The target is the pentacotripeptide-repeat region of a PRORP domain-containing protein from flowering plants (Mesangiospermae).

Target sequence: MIDGTIEPTIVTYTTLIDGLCSTGKHDEALVLWEEMEKKGCIPNRIAYMALISGLCKCNKADIGLDYFHEMEEKEMKPDVFQKMLAPERRNNKDV

Starting nanobody, numbered sequentially: QVQLQESGGGLVQPGGSLRLSCAASGSIRSNDFVGWYRQAPGKQREPVAISFELRDAMYAEPVKGRFTISRDNAQNKVYLQMNSLKPEDTAVYYCWLYNDATKGESWGQGTQVTVSS

All structures and outcomes here are computed predictions, not measurements.

Problem: Explain what F33I+I50F+R55A+Y98R does to the nanobody's binding.

Solution: It greatly impairs predicted binding, and no reliable pose emerges. In the baseline, the best design so far, CDR1's F33 covers target M49, I52, S53 and C56, while CDR3's Y98 meets target M49 and S53. CDR2's I50 and R55 touch target F68 and A61. Removing two aromatic rings from a largely nonpolar patch may be costly.

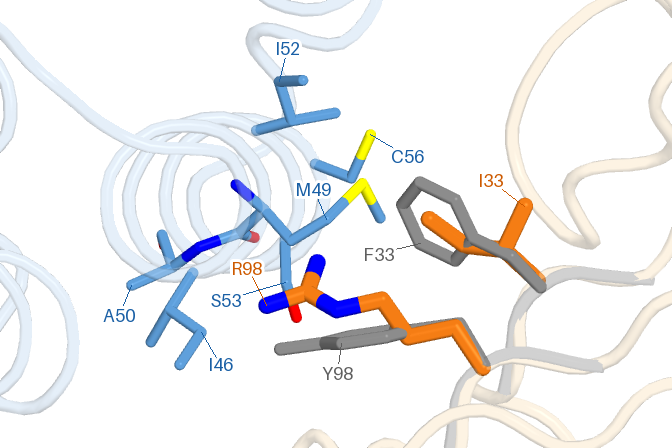
Y98R and F33I overlaid on the baseline pose near target M49, I52, S53 and C56, with old side chains gray, new ones orange and target residues blue. Only one of the repeated predictions is pictured each time, with dashes for its possible hydrogen bonds; a bond that most other predictions lack is treated as absent in the text.

Problem: Is R55S+Y98P+D100E worse at binding than the baseline?

Solution: Yes, it is predicted to be far worse, with no dependable placement. CDR3's D100 originally hydrogen-bonds to target S53 and pairs with target K57. Glutamate keeps that charge, but proline at 98 removes a ring from target M49 and may distort the loop.

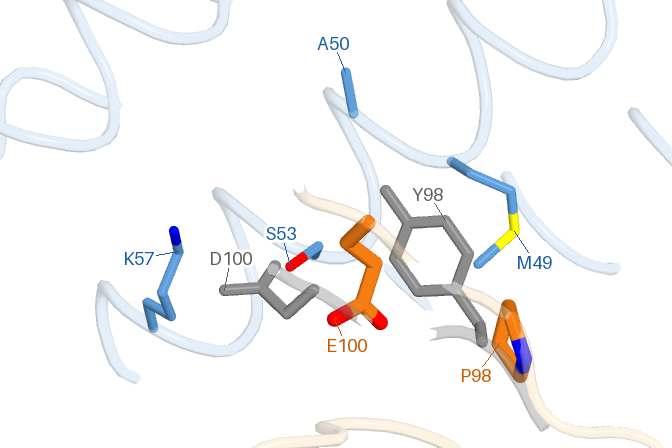
D100E and Y98P overlaid on the baseline pose near target M49, S53 and K57.

Problem: Evaluate F52P+L54Y+M58K+K103R: better binder, worse binder, or equivalent?

Solution: A much worse binder, as modelled, and its pose is uncertain. In the baseline's CDR2, F52 meets target L65, L54 grazes target C56, and M58 spans target L65, F68 and H69. CDR3's K103 pairs with target D18. Proline could disturb CDR2, though no single substitution can be blamed.

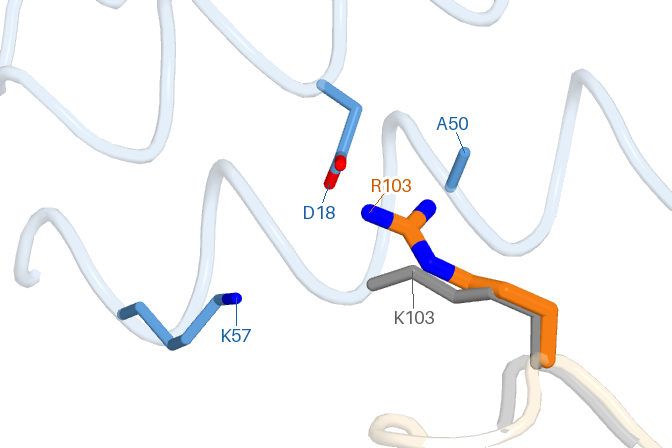
K103R overlaid on the baseline pose near target D18, A50 and K57.

Problem: Tell me plainly whether F52L+D56A+K103R helps or harms binding.

Solution: It helps predicted binding and becomes the baseline. Where F52 reached only target L65, L52 nestles among target I52, C56, G64 and L65, suggesting that leucine fits this pocket better. CDR2's A56 brushes target A61 and L65, where aspartate had no lasting contact. R103 keeps the salt bridge to target D18 without lysine's closeness to the positive target K57. Binder E53 replaces R55 against target A61.

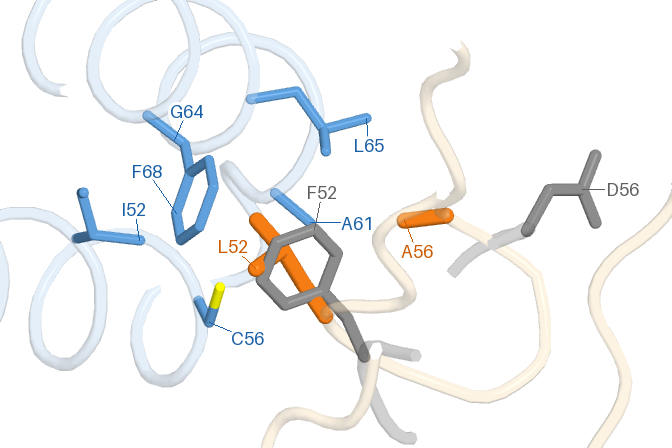
F52L and D56A beside target I52, C56, A61, G64, L65 and F68.

Problem: Any binding benefit from I50Y+E53D+D100N?

Solution: None; it is a large predicted liability. Y50 adds target L65 to its F68 contact, but binder L52 loses target I52 and binder M58 loses target F68, perhaps through crowding. The shorter D53 hardly reaches target A61. Neutral N100 keeps the hydrogen bond to target S53 but forfeits the salt bridge.

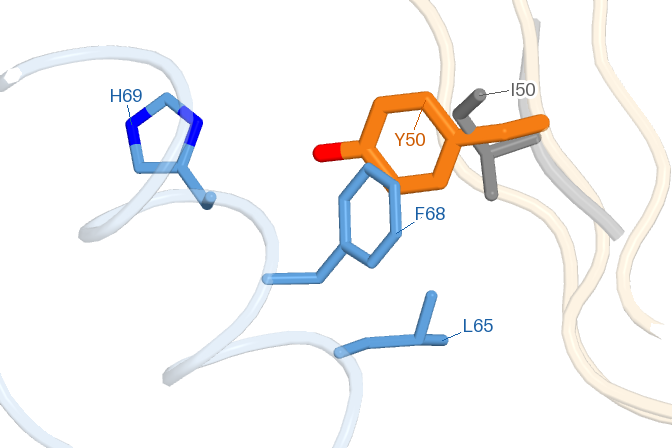
I50Y beside target L65, F68 and H69.

Problem: Explain what F33K+A56G+Y98N+D100G does to binding.

Solution: It severely impairs predicted binding, leaving no trustworthy pose. Charged and polar side chains replace both rings against target M49, probably a poor match for methionine. The glycines remove A56's light contacts and D100's polar ones.

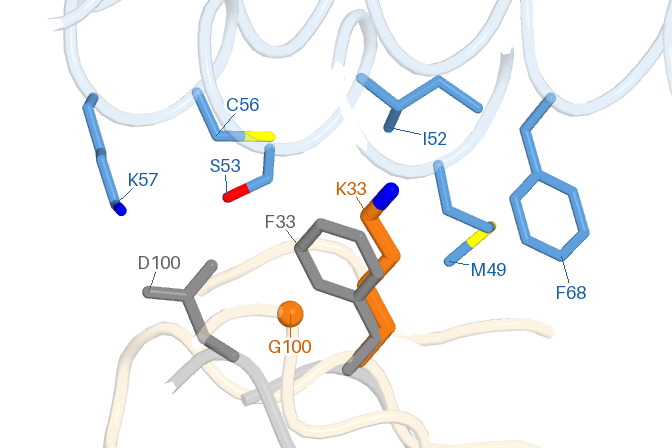
F33K and D100G overlaid on the baseline pose near target M49, I52, S53, C56 and K57.

Problem: Is E53S+M58K+Y98W worse at binding than the baseline?

Solution: Yes, far worse in the prediction, which cannot place it reliably. The substitutions shorten the side chain against target A61, put a charge beside target L65, F68 and H69, and enlarge the ring on target M49. Which change matters is unresolved.

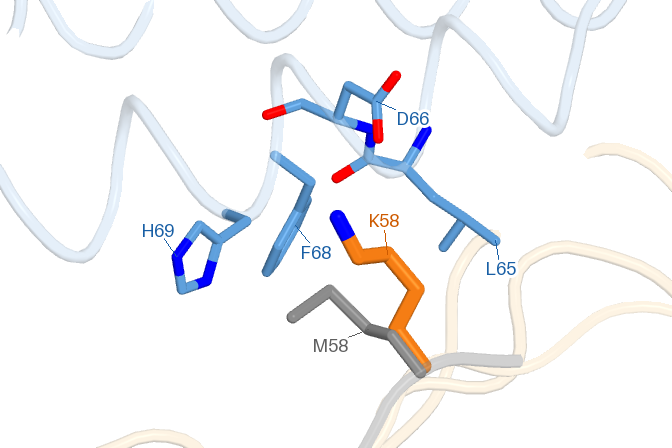
M58K overlaid on the baseline pose near target L65, F68 and H69.

Problem: Evaluate A57N+M58F+R103S: better, worse, or equivalent?

Solution: Worse, by prediction. CDR2's N57 skims target L65 as alanine did. F58 retains target F68 and H69 but loses L65, and CDR3's W96 loses target F68. S103, short and neutral, gives up the salt bridge to target D18. Both the lost packing and the lost charge pair may contribute.

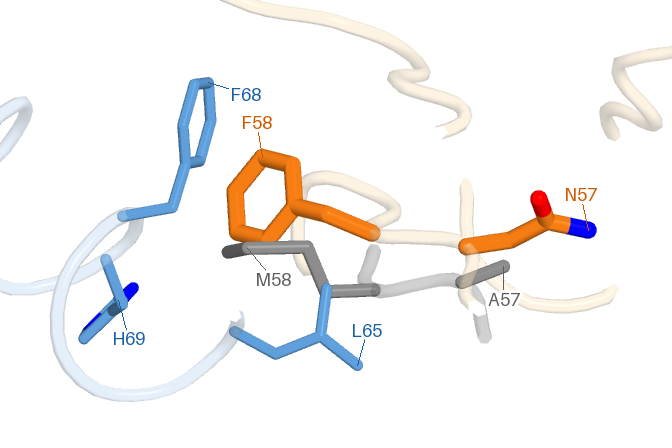
M58F and A57N beside target L65, F68 and H69.

Problem: Tell me plainly whether E53T+M58K+Y98F helps or harms binding.

Solution: Neither, really: predicted binding is about the same, and the baseline stays. T53 trades target A61 for C56. K58 keeps target L65 and loses F68 and H69, possibly offset by a new salt bridge to target D94. F98 still meets target M49, so that contact needs no hydroxyl.

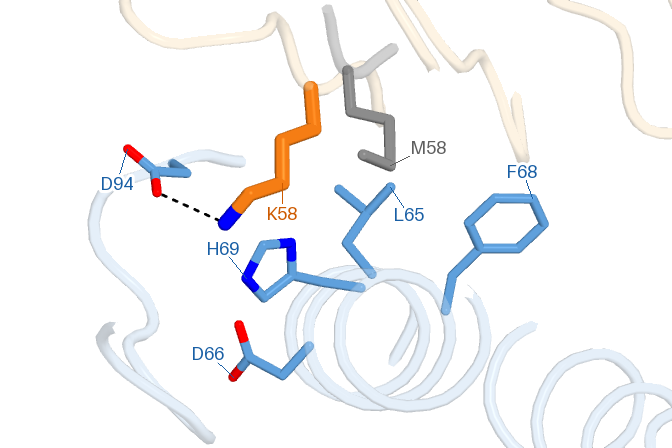
M58K beside target L65, F68, H69 and D94.

Problem: Any binding benefit from A56P+A57L+D100P?

Solution: None; predicted binding falls sharply and no credible pose remains. Both alanines lay lightly against target L65, while D100 engaged target S53 and K57. Proline cannot supply those polar interactions and may strain either loop.

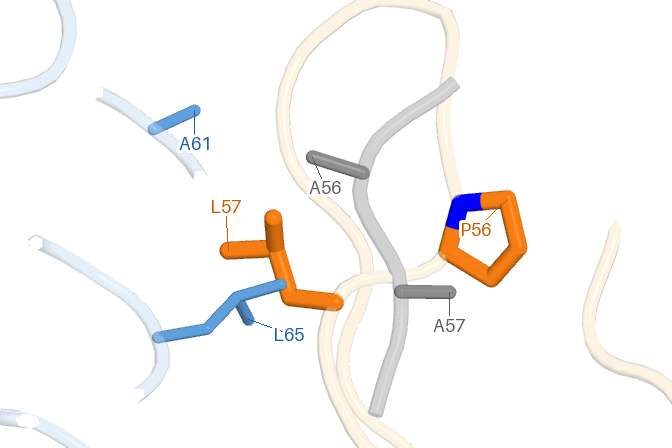
A57L and A56P overlaid on the baseline pose near target A61 and L65.

Problem: Explain what L52I+E53G+D100Y+R103Q does to binding.

Solution: It greatly impairs predicted binding, with no settled pose. Isoleucine branches closer to the backbone than leucine and may fit the pocket by target C56 and L65 poorly. Glycine removes the side chain against target A61, and the charges facing target K57 and D18 both disappear.

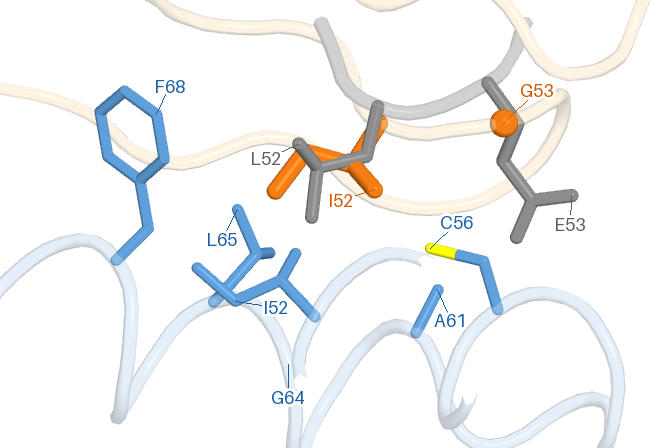
L52I and E53G with target I52, C56, A61, G64, L65 and F68.

Problem: Is A56P+A57L+D100E worse at binding than the baseline?

Solution: Yes, it is predicted to be worse. L57 rests more firmly on target L65, but P56 loses contact and binder L52 leaves target I52, G64 and L65. E100 retains the salt bridge to target K57 without the hydrogen bond to target S53. The otherwise identical D100P variant fares far worse, so glutamate suits this setting better than proline.

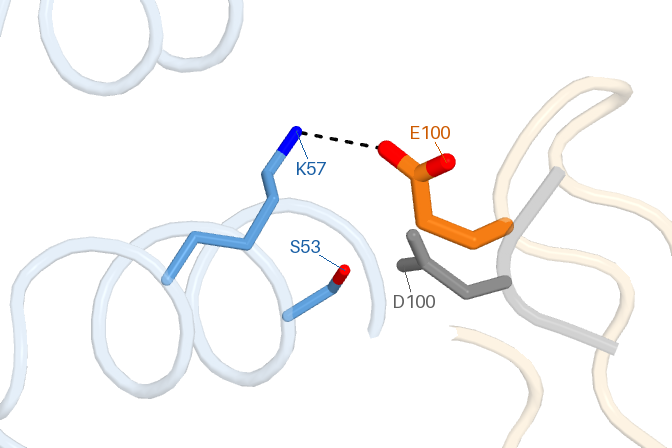
D100E beside target S53 and K57.

Problem: Evaluate I50N+A56V+Y98F: better, worse, or equivalent?

Solution: A far worse binder, as computed. N50 still touches target F68, but sets a polar amide against its ring. V56 only grazes target A61, while F98 keeps target M49. Binder L52 gains target F68 but loses I52, C56 and G64, suggesting that it has slipped from its pocket.

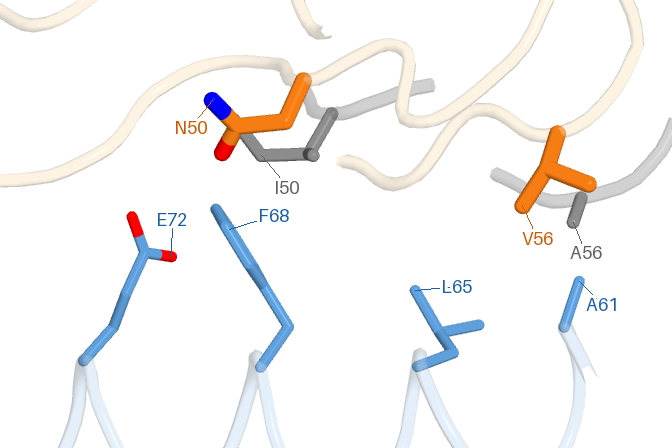
I50N and A56V beside target A61, L65, F68 and E72.

Problem: Tell me plainly whether E53T+M58K+R103Y helps or harms binding.

Solution: It harms predicted binding greatly, and the pose moves. T53 meets target C56, K58 retains only target L65, and Y103 loses the salt bridge to target D18. Since E53T+M58K was tolerated alongside Y98F, suspicion falls on R103Y, though it is not isolated.

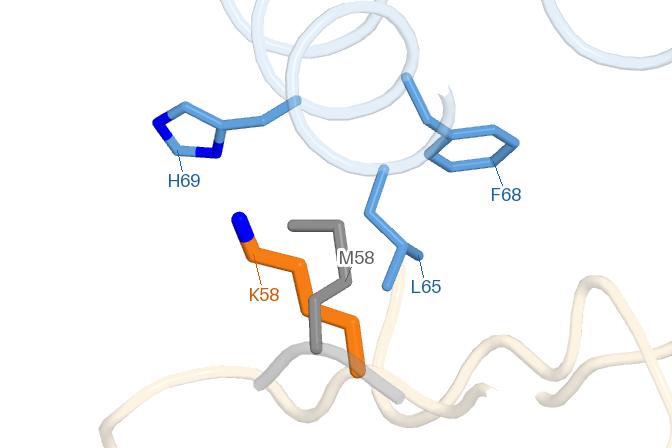
M58K beside target L65, F68 and H69.

Problem: Any binding benefit from R29S+E53T+A57L+M58K?

Solution: Yes, a predicted benefit, and this becomes the baseline. T53 again exchanges target A61 for C56, and binder A56 settles against target L65. K58 keeps only target H69, L57 merely skims target L65, and CDR1's position 29 makes no lasting contact before or after. CDR2 may be better seated, but the contacts do not fully explain the gain.

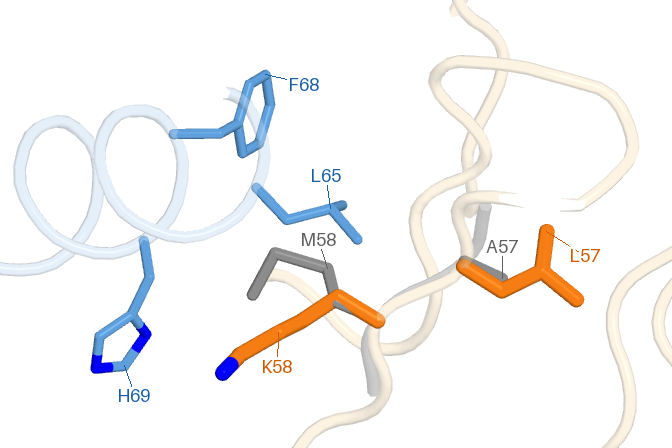
M58K and A57L beside target L65, F68 and H69.

Problem: Explain what S29F+A56G+Y98W+G104E does to binding.

Solution: It impairs predicted binding. Position 29 and CDR3's 104 stay clear of the target, W98 keeps target M49, and binder K58 gains target L65. Glycine loosens A56's contacts with target A61 and L65, so the missing methyl group is a plausible cause.

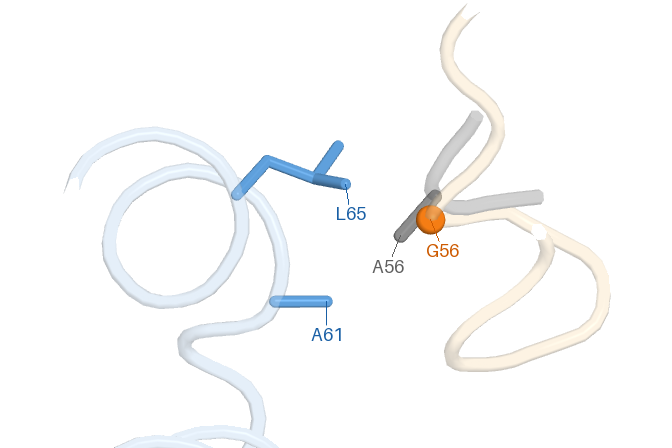
A56G beside target A61 and L65.

Problem: Is L54E+Y98W+D100G worse at binding than the baseline?

Solution: No, it is predicted to be roughly equivalent, and the baseline stays. Position 54 remains out of contact. G100 loses both polar interactions, binder T53 leaves target C56, and binder E105 loses its packing against target R45. W98 adds target S53 to M49, perhaps compensating. D100 is therefore dispensable in this combination.

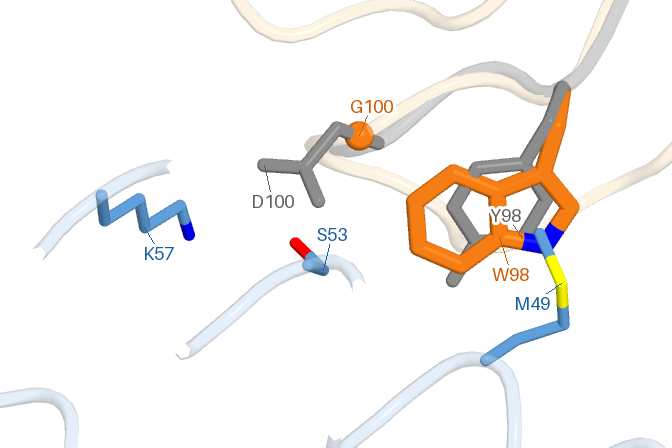
Y98W and D100G beside target M49, S53 and K57.

The best design carries R29S+F52L+E53T+D56A+A57L+M58K+K103R. It is predicted to bind far better than the start, with a confidently modelled interface.

Final sequence: QVQLQESGGGLVQPGGSLRLSCAASGSISSNDFVGWYRQAPGKQREPVAISLTLRALKYAEPVKGRFTISRDNAQNKVYLQMNSLKPEDTAVYYCWLYNDATRGESWGQGTQVTVSS

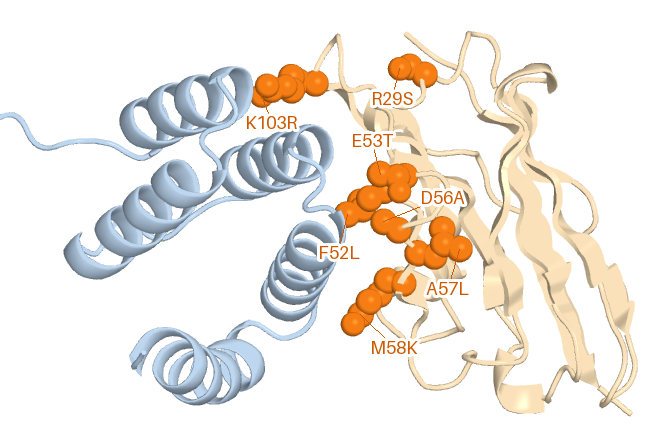
The final complex, target pale blue and binder pale orange, with side chains that differ from the start as orange spheres.

The predictions favor nonpolar coverage of the target's helices. Binder F33, W96 and an aromatic residue at 98 cover target M49. Leucine at binder 52 fits among target I52, C56, G64, L65 and F68, supported by binder I50, T53 and a small alanine at 56. Binder 58 can be methionine or, in some combinations, lysine.

Around this core, the predictions favor binder R103 pairing with target D18. The best design also pairs binder E105 with target R45, hydrogen-bonds framework Y37 to target E72, and sets the more negotiable D100 against target S53 and K57.

The predictions disfavor variants that introduce loop prolines, replace binder F33 or I50, drop the ring at 98, lose the positive charge at 103, or dislodge L52. These substitutions all came in groups, so their individual costs remain inferences.